Reshaping a nanobody against a Yersinia HPt domain

The surface this nanobody covers is mostly helical, with a nonpolar patch bordered by polar and charged side chains. It belongs to an HPt domain-containing protein from Yersinia. All the structures and binding changes here come from computation, not measurement.

The target: MSDSSFNARFYASVRDYLGRIEEMITQGDLATAQKTGHKMLGLCQLFGTPEQVALCEELENARDLSHLQQTLSRFYAQIDNTEV

The starting nanobody: DVQLVESGGGLVNPGGSLRLSCAASGRTISDLAMGWFRQAPGKEREFVVAIYDDRTFFDAVSLEGRFTISRDNAKNTVYLQINSLRPEDTAVYYCASGSIRRARSGNIEDNFAYWGQGTLVTVSS

Modelled complex:
Amino acid sequence: MSDSSFNARFYASVRDYLGRIEEMITQGDLATAQKTGHKMLGLCQLFGTPEQVALCEELENARDLSHLQQTLSRFYAQIDNTEV
Amino acid sequence: DVQLVESGGGLVNPGGSLRLSCAASGRTISDLAMGWFRQAPGKEREFVVAIYDDRTFFDAVSLEGRFTISRDNAKNTVYLQINSLRPEDTAVYYCASGSIRRARSGNIEDNFAYWGQGTLVTVSS
Repeated sequence: MSDSSFNARFYASVRDYLGRIEEMITQGDLATAQKTGHKMLGLCQLFGTPEQVALCEELENARDLSHLQQTLSRFYAQIDNTEV
Repeated sequence: DVQLVESGGGLVNPGGSLRLSCAASGRTISDLAMGWFRQAPGKEREFVVAIYDDRTFFDAVSLEGRFTISRDNAKNTVYLQINSLRPEDTAVYYCASGSIRRARSGNIEDNFAYWGQGTLVTVSS
């Protein structure tokens, strides 16, 4: 069983990726945000929940910046409710 | 397809050090999560550490002080440096690689797709 330091590092990493995507939305950079979502997918497939994996897939496949922002908001809410 | 071959195991005295190697072929490891697991005699295989996107994830903080994971992308190889070896570190050490697959359980081991055959580390008591 992984200890609390593992869990904290995982969620810190997820939040770091989400912060990068926020910045990419501000810059209008859909493509780089989608690639960041792909990197997040690799992490969440190992250590995340099925909901987190699905959210990463939505980020990776986002249609436009509005879809990115909506998904990002749901992702923050999901991890705020899940991280202990 | 990824093939993984571990090496560097052996017999060592307590307090000693070993560096395990995991040579990968089939894919470039820079795009993969790479990890180490170990299985002591009579016990379940346990997660030790992984590296992904230059982020390192140890199973426990106590391992973090003695174990170091690194990779050499030019050699397509991952290393596990084990310092201050103790009898309880005696195990077969497995290299494993994650892939882009949907997570199926909370057991970290189940989320790694490719596995080496293992290398034995024995710490004399």

Residues are numbered sequentially along each chain, not by an antibody scheme. Each step makes one or more swaps in the template, the best nanobody so far.

Step 1. Does methionine in place of Ala33 disrupt the binder's predicted association with the target?

Result: Yes, severely. In the first binding loop, CDR1, alanine rests against the target's Leu46. Methionine touches the target's Phe47 instead, and the binder's CDR2 loop loses contacts with target Arg9 and Asp16. The longer side chain may nudge the binder out of position.

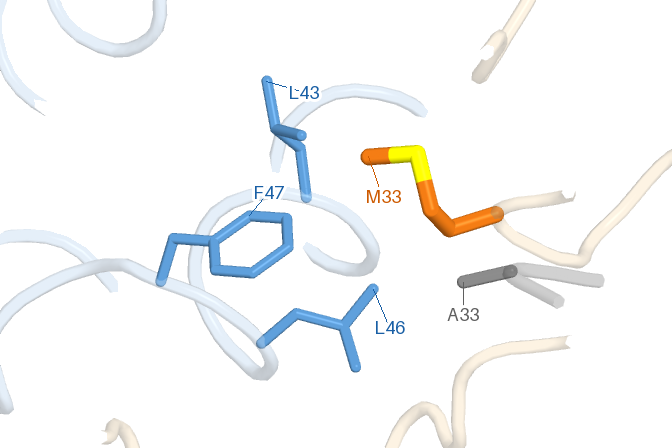
Methionine in place of Ala33, with the old side chain gray, the new one orange, and target Leu43, Leu46 and Phe47 blue. Throughout, dashed lines are the polar contacts of just the one model drawn; the text counts only contacts that most of the models share.

Step 2. Suppose someone swaps in leucine in place of Phe58, in CDR2. Is that an upgrade for predicted binding?

Result: No, a big downgrade. The model can no longer place the binder reliably. Phe58 only grazes the target's Phe6, so its contacts don't explain this; perhaps the ring supports the loop's shape.

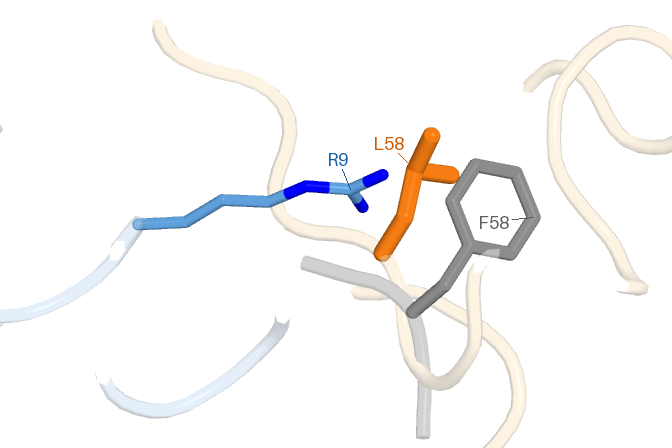
Leucine in place of Phe58, with target Arg9.

Step 3. True or false: with serine in place of Asn111, in CDR3, the binder is predicted to bind less tightly than the template.

Result: True. Serine keeps asparagine's hydrogen bond to the backbone of target Leu46, but leans on target Phe47 instead of Leu46. Elsewhere the binder gains nonpolar contacts and loses hydrogen bonds to target Ser13 and Asp3, suggesting that the shorter side chain seats it differently.

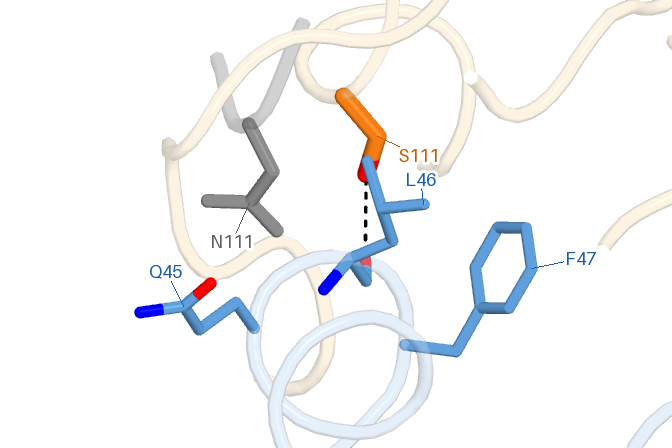
Serine in place of Asn111, with target Gln45, Leu46 and Phe47.

Step 4. In the model, do glycine in place of Arg102, threonine in place of Arg104 and glutamine in place of Glu109 tighten or loosen the complex?

Result: They tighten the modelled complex, and all three CDR3 swaps enter the template. Arg104 has no lasting contact, whereas threonine nestles against target Gln45, Thr49 and Pro50. Position 102 still just brushes Gln45, position 109 stays free, and binder Thr56 loses a backbone hydrogen bond to target Arg9. The compact threonine may help, but no swap is tested alone.

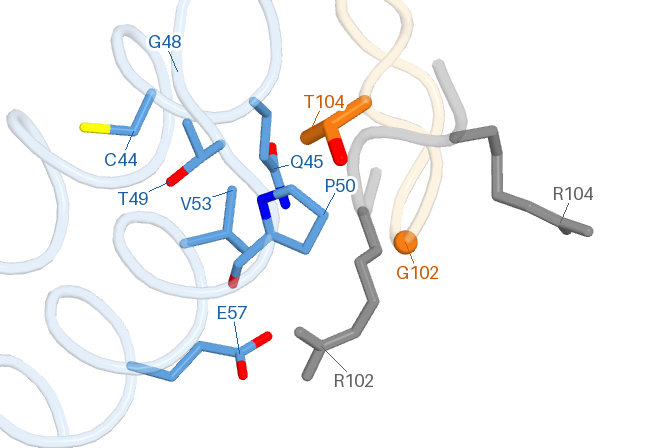
Threonine in place of Arg104 and glycine in place of Arg102, with target Gln45, Thr49 and Pro50.

Step 5. Do phenylalanine in place of Tyr52, arginine in place of Asp59 and valine in place of Ile108 disrupt the predicted association?

Result: Yes, badly, leaving no dependable pose. In the template, Tyr52 hydrogen-bonds to the backbone of target Lys39, Asp59 bonds to target Ser2 and Asp3, and Ile108 touches target Phe6 and Phe47. The missing hydroxyl, reversed charge or shortened side chain could each be responsible.

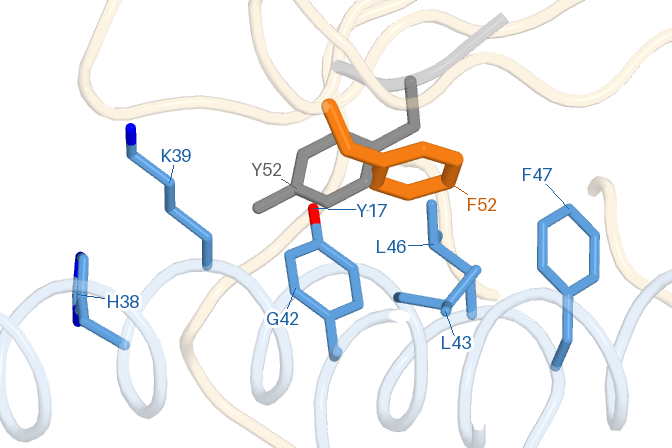
Phenylalanine in place of Tyr52, with target Lys39, Gly42 and Leu43.

Step 6. Would histidine in place of Arg55, tyrosine in place of Phe57 and arginine in place of Gly98 be an upgrade for predicted binding?

Result: No, a steep downgrade, with no clear placement. Arg55 forms a salt bridge with target Asp16, Phe57 sits in the nonpolar patch, and Gly98 skims target Leu46. Histidine may fall short of Asp16, while the added hydroxyl or arginine may crowd the interface.

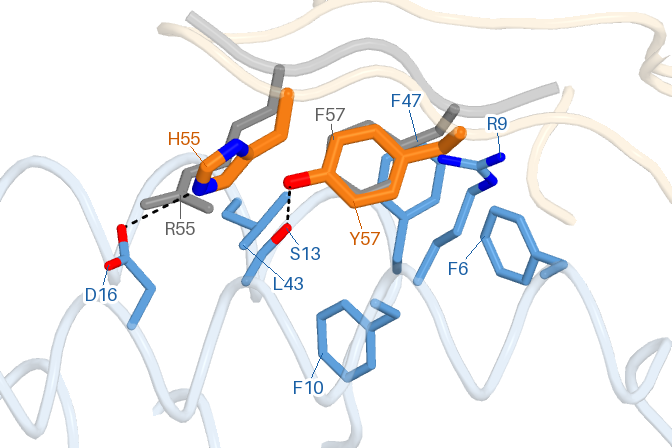
Tyrosine in place of Phe57 and histidine in place of Arg55, with target Phe6, Phe10, Asp16 and Phe47.

Step 7. True or false: alanine in place of Arg55 weakens predicted binding.

Result: True, and greatly. Besides its salt bridge, this CDR2 arginine lies along target Ser13 and Tyr17 and hydrogen-bonds to the latter. Alanine keeps none of this. Arginine's reach and charge seem to outweigh any repulsion from the target's nearby Arg20.

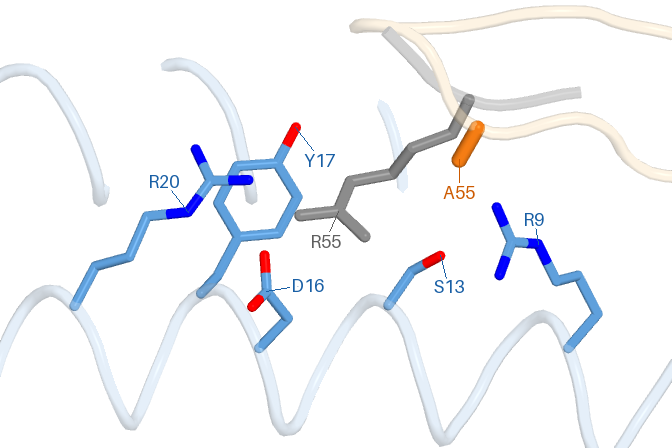
Alanine in place of Arg55, with target Ser13, Asp16, Tyr17 and Arg20.

Step 8. In the model, does glutamine in place of Phe57 tighten or loosen the complex?

Result: It loosens the modelled complex sharply, and the pose becomes uncertain. The CDR2 ring fits among target Phe6, Arg9, Phe10, Ser13, Leu43 and Phe47. A flexible, polar amide is probably a poor filler for this largely oily pocket.

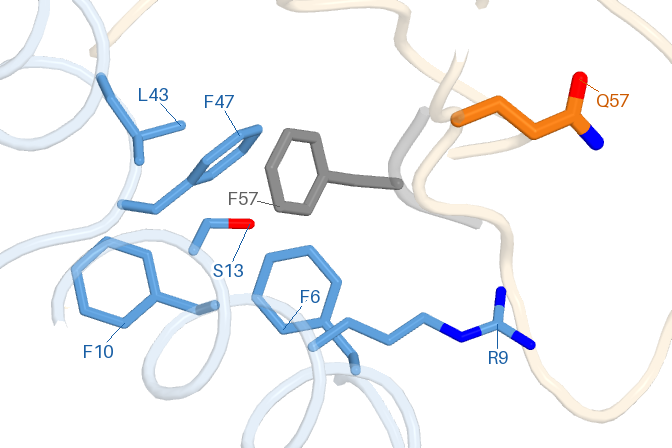
Glutamine in place of Phe57, laid onto the template's pose, with target Phe6, Phe10, Leu43 and Phe47.

Step 9. Do proline in place of Ala33, alanine in place of Gly98 and arginine in place of Gly102 disrupt the predicted association?

Result: Yes, heavily. Proline touches target Gly42 as well as Leu46, Ala98 still only skims Leu46, and Arg102 makes no stable contact. The binder shifts, losing the bonds from its Tyr52 and Asp53 to target Lys39. Extra bulk near Leu46 is a plausible cause, though not an isolated one.

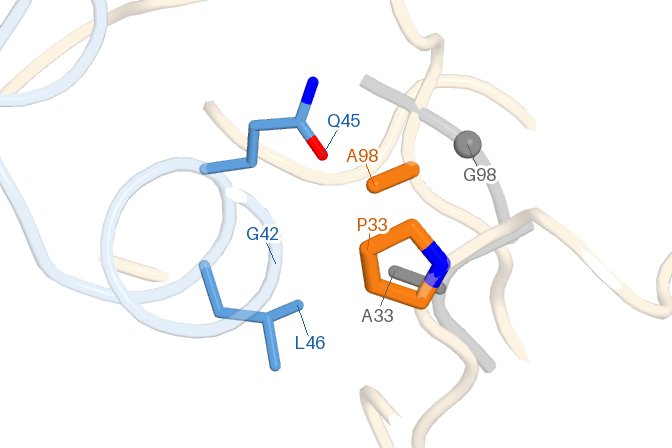
Proline in place of Ala33 and alanine in place of Gly98, with the old binder laid onto the new pose beside target Gly42, Gln45 and Leu46.

Step 10. Suppose someone swaps in aspartate in place of Asn111. Is that an upgrade for predicted binding?

Result: No, a major downgrade. Aspartate still touches target Leu46 but loses the hydrogen bond to its backbone, and the binder's Phe47 and Phe112 lose contacts too. This position probably needs a hydrogen bond donor, which asparagine and serine provide and charged aspartate cannot.

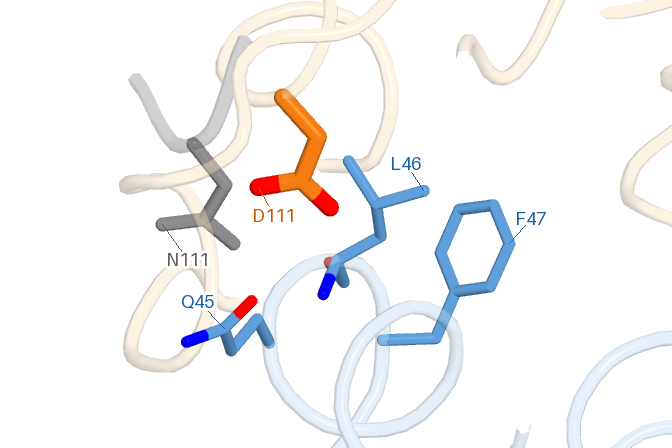
Aspartate in place of Asn111, with target Gln45, Leu46 and Phe47.

Step 11. True or false: asparagine in place of Phe112 weakens predicted binding.

Result: True, by a wide margin, and the model settles on no pose. The CDR3 phenylalanine presses against target Leu46. A small polar side chain likely covers that leucine poorly and may also give the loop less support.

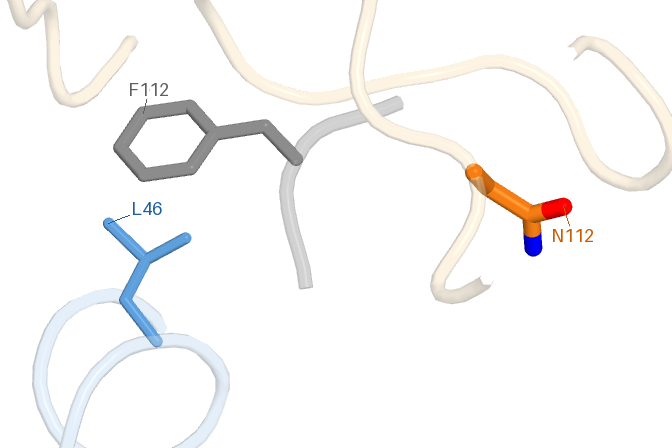
Asparagine in place of Phe112, laid onto the template's pose, with target Leu46.

Step 12. In the model, does leucine in place of Phe57 tighten or loosen the complex?

Result: It loosens the modelled complex greatly, leaving the binder's position in doubt. Leucine is nonpolar, but lacks the broad, flat face that meets target Phe6, Phe10 and Phe47. Taken with glutamine, this suggests the pocket selects for shape as well as oiliness.

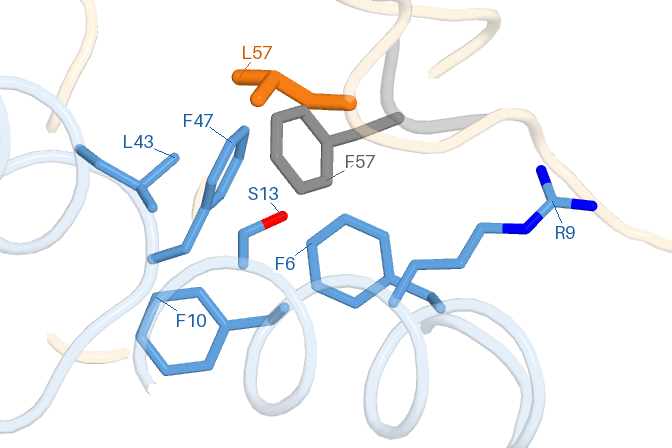
Leucine in place of Phe57, laid onto the template's pose, with target Phe6, Phe10 and Phe47.

Step 13. Do glutamine in place of Tyr52, leucine in place of Asp54 and leucine in place of Phe57 disrupt the predicted association?

Result: Yes, severely, with no credible pose. Tyr52 gives up the ring that lies over target Lys39, Gly42 and Leu43, while Asp54 has no regular contact to lose. Leu57 is damaging by itself, so we learn little about its companions.

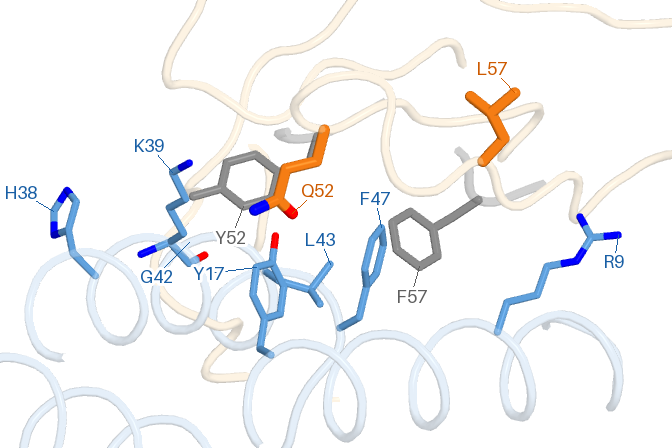
Leucine in place of Phe57 and glutamine in place of Tyr52, laid onto the template's pose, with target Lys39, Gly42, Leu43 and Phe47.

Step 14. Would phenylalanine in place of Tyr52, threonine in place of Asp53 and leucine in place of Ile108 be an upgrade for predicted binding?

Result: No, a large downgrade, without a reliable pose. Asp53 hydrogen-bonds to target Tyr17 and pairs with the charge of target Lys39. Losing that acid and Tyr52's hydroxyl may release Lys39, though the reshaped side chain at 108 could also matter.

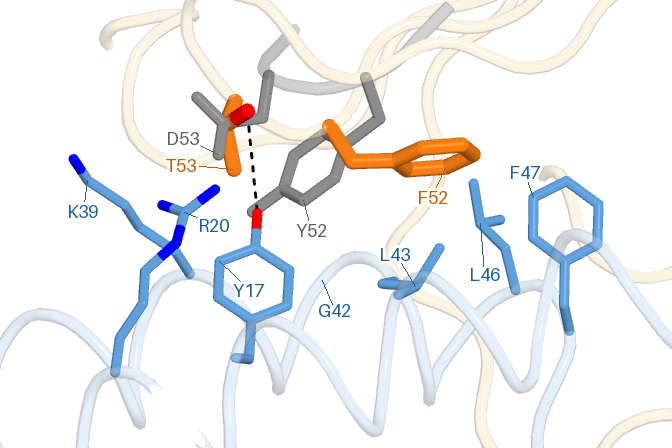
Phenylalanine in place of Tyr52 and threonine in place of Asp53, with target Tyr17 and Lys39.

Step 15. True or false: isoleucine in place of Arg55, proline in place of Ile100 and arginine in place of Thr104 weaken predicted binding.

Result: True, drastically, and the placement is unresolved. Isoleucine cannot form a salt bridge with target Asp16, and the threonine beside target Pro50 is gone. Ile100 has no consistent contact, but proline could distort CDR3. The blame cannot be divided.

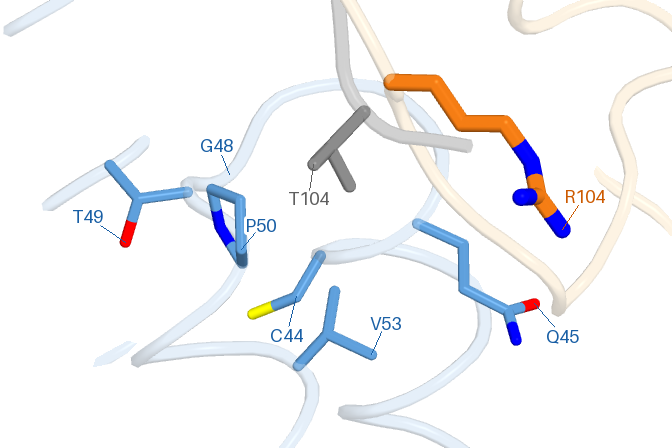
Arginine in place of Thr104, laid onto the template's pose, with target Gln45, Thr49 and Pro50.

Step 16. In the model, do tyrosine in place of Arg55, leucine in place of Arg101 and leucine in place of Ile108 tighten or loosen the complex?

Result: They loosen the modelled complex substantially. Tyrosine hydrogen-bonds to target Asp16 and Arg20 but offers no salt bridge. Position 101 still grazes target Gln45, Leu108 keeps target Phe47 but loses Phe6, and binder Asp53 parts from target Lys39. The new bonds apparently cannot offset the combined losses.

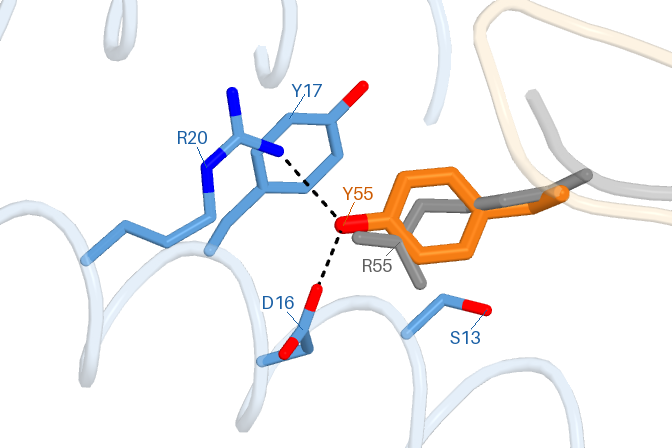
Tyrosine in place of Arg55, with target Ser13, Asp16, Tyr17 and Arg20.

Step 17. Do phenylalanine in place of Asp53, isoleucine in place of Phe58 and leucine in place of Arg101 disrupt the predicted association?

Result: Yes, strongly, and no convincing pose emerges. Phenylalanine cannot reproduce Asp53's bonds to target Tyr17 and Lys39. Phe58 and Arg101 touch the target only lightly, but step 2 suggests that removing the ring at 58 could be enough.

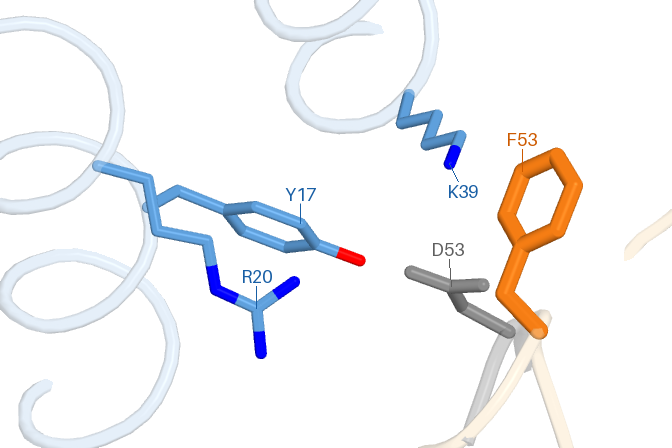
Phenylalanine in place of Asp53, with target Tyr17, Arg20 and Lys39.

Step 18. Suppose someone swaps in tyrosine in place of Asp59. Is that an upgrade for predicted binding?

Result: No, a severe downgrade, with the pose uncertain. This CDR2 aspartate hydrogen-bonds to target Ser2 and pairs backbone to backbone with target Asp3. A bulky ring may not fit so close to the target's N-terminus.

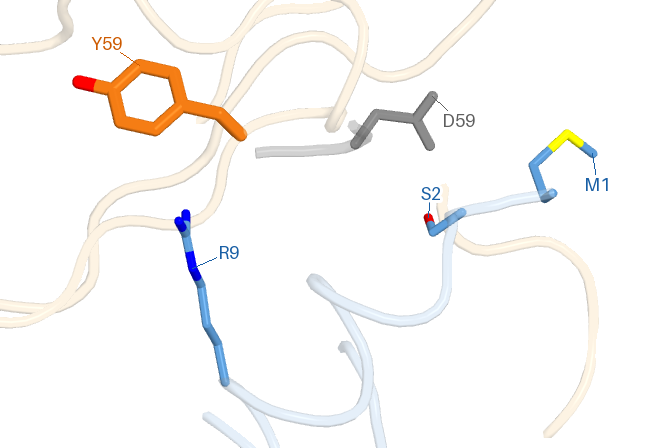
Tyrosine in place of Asp59, laid onto the template's pose, with target Met1, Ser2 and Arg9.

Step 19. True or false: asparagine in place of Asp59 weakens predicted binding.

Result: False; it is predicted to bind more tightly and joins the template. The contacts with target Ser2 and Asp3 are unchanged, so they don't explain the gain. Asparagine may help by keeping aspartate's size while removing a negative charge near Asp3.

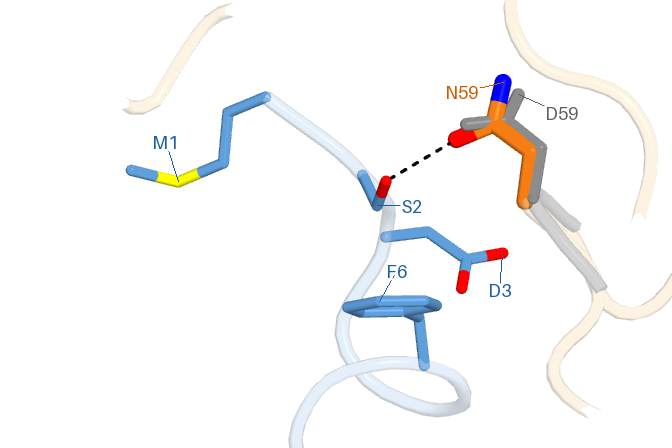
Asparagine in place of Asp59, with target Met1, Ser2, Asp3 and Phe6.

The best design overall carries Asn59, Gly102, Thr104 and Gln109. It has a confidently modelled interface and is predicted to bind far better than the start.

Its sequence: DVQLVESGGGLVNPGGSLRLSCAASGRTISDLAMGWFRQAPGKEREFVVAIYDDRTFFNAVSLEGRFTISRDNAKNTVYLQINSLRPEDTAVYYCASGSIRGATSGNIQDNFAYWGQGTLVTVSS

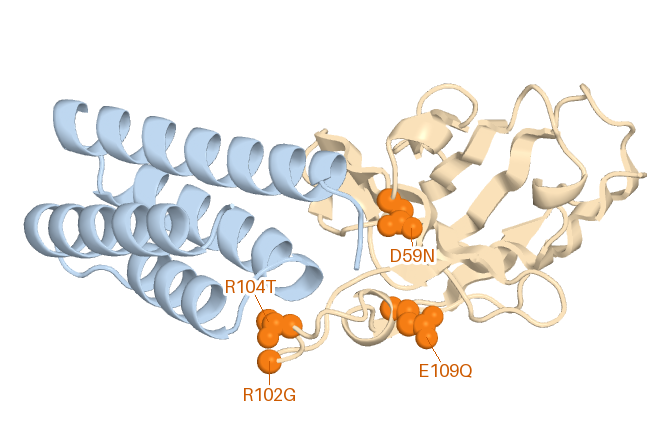
The whole final complex, with the target pale blue, the binder pale orange and the changed side chains as orange spheres.

So what does this target want? The predictions favor a nonpolar center, with binder Phe57 in the pocket lined by target Phe6, Phe10, Leu43 and Phe47, and binder Phe112 and a small Ala33 against target Leu46. They also favor a neutral donor, Asn111, for that leucine's backbone, and keeping the binder's Phe58 despite its slight contact.

Around the rim, they favor a long, positive Arg55 facing target Asp16 and a compact, neutral Asn59 beside target Ser2 and Asp3. The binder's Tyr52 and Asp53 at target Lys39, Ile108 at target Phe6 and Thr104 at target Pro50 look useful too, though they are only changed in combination. The swaps to avoid, on these predictions, add bulk at binder positions 33 or 59, put an acid at 111, remove the charge at 55, or take away the rings at 57, 58 or 112.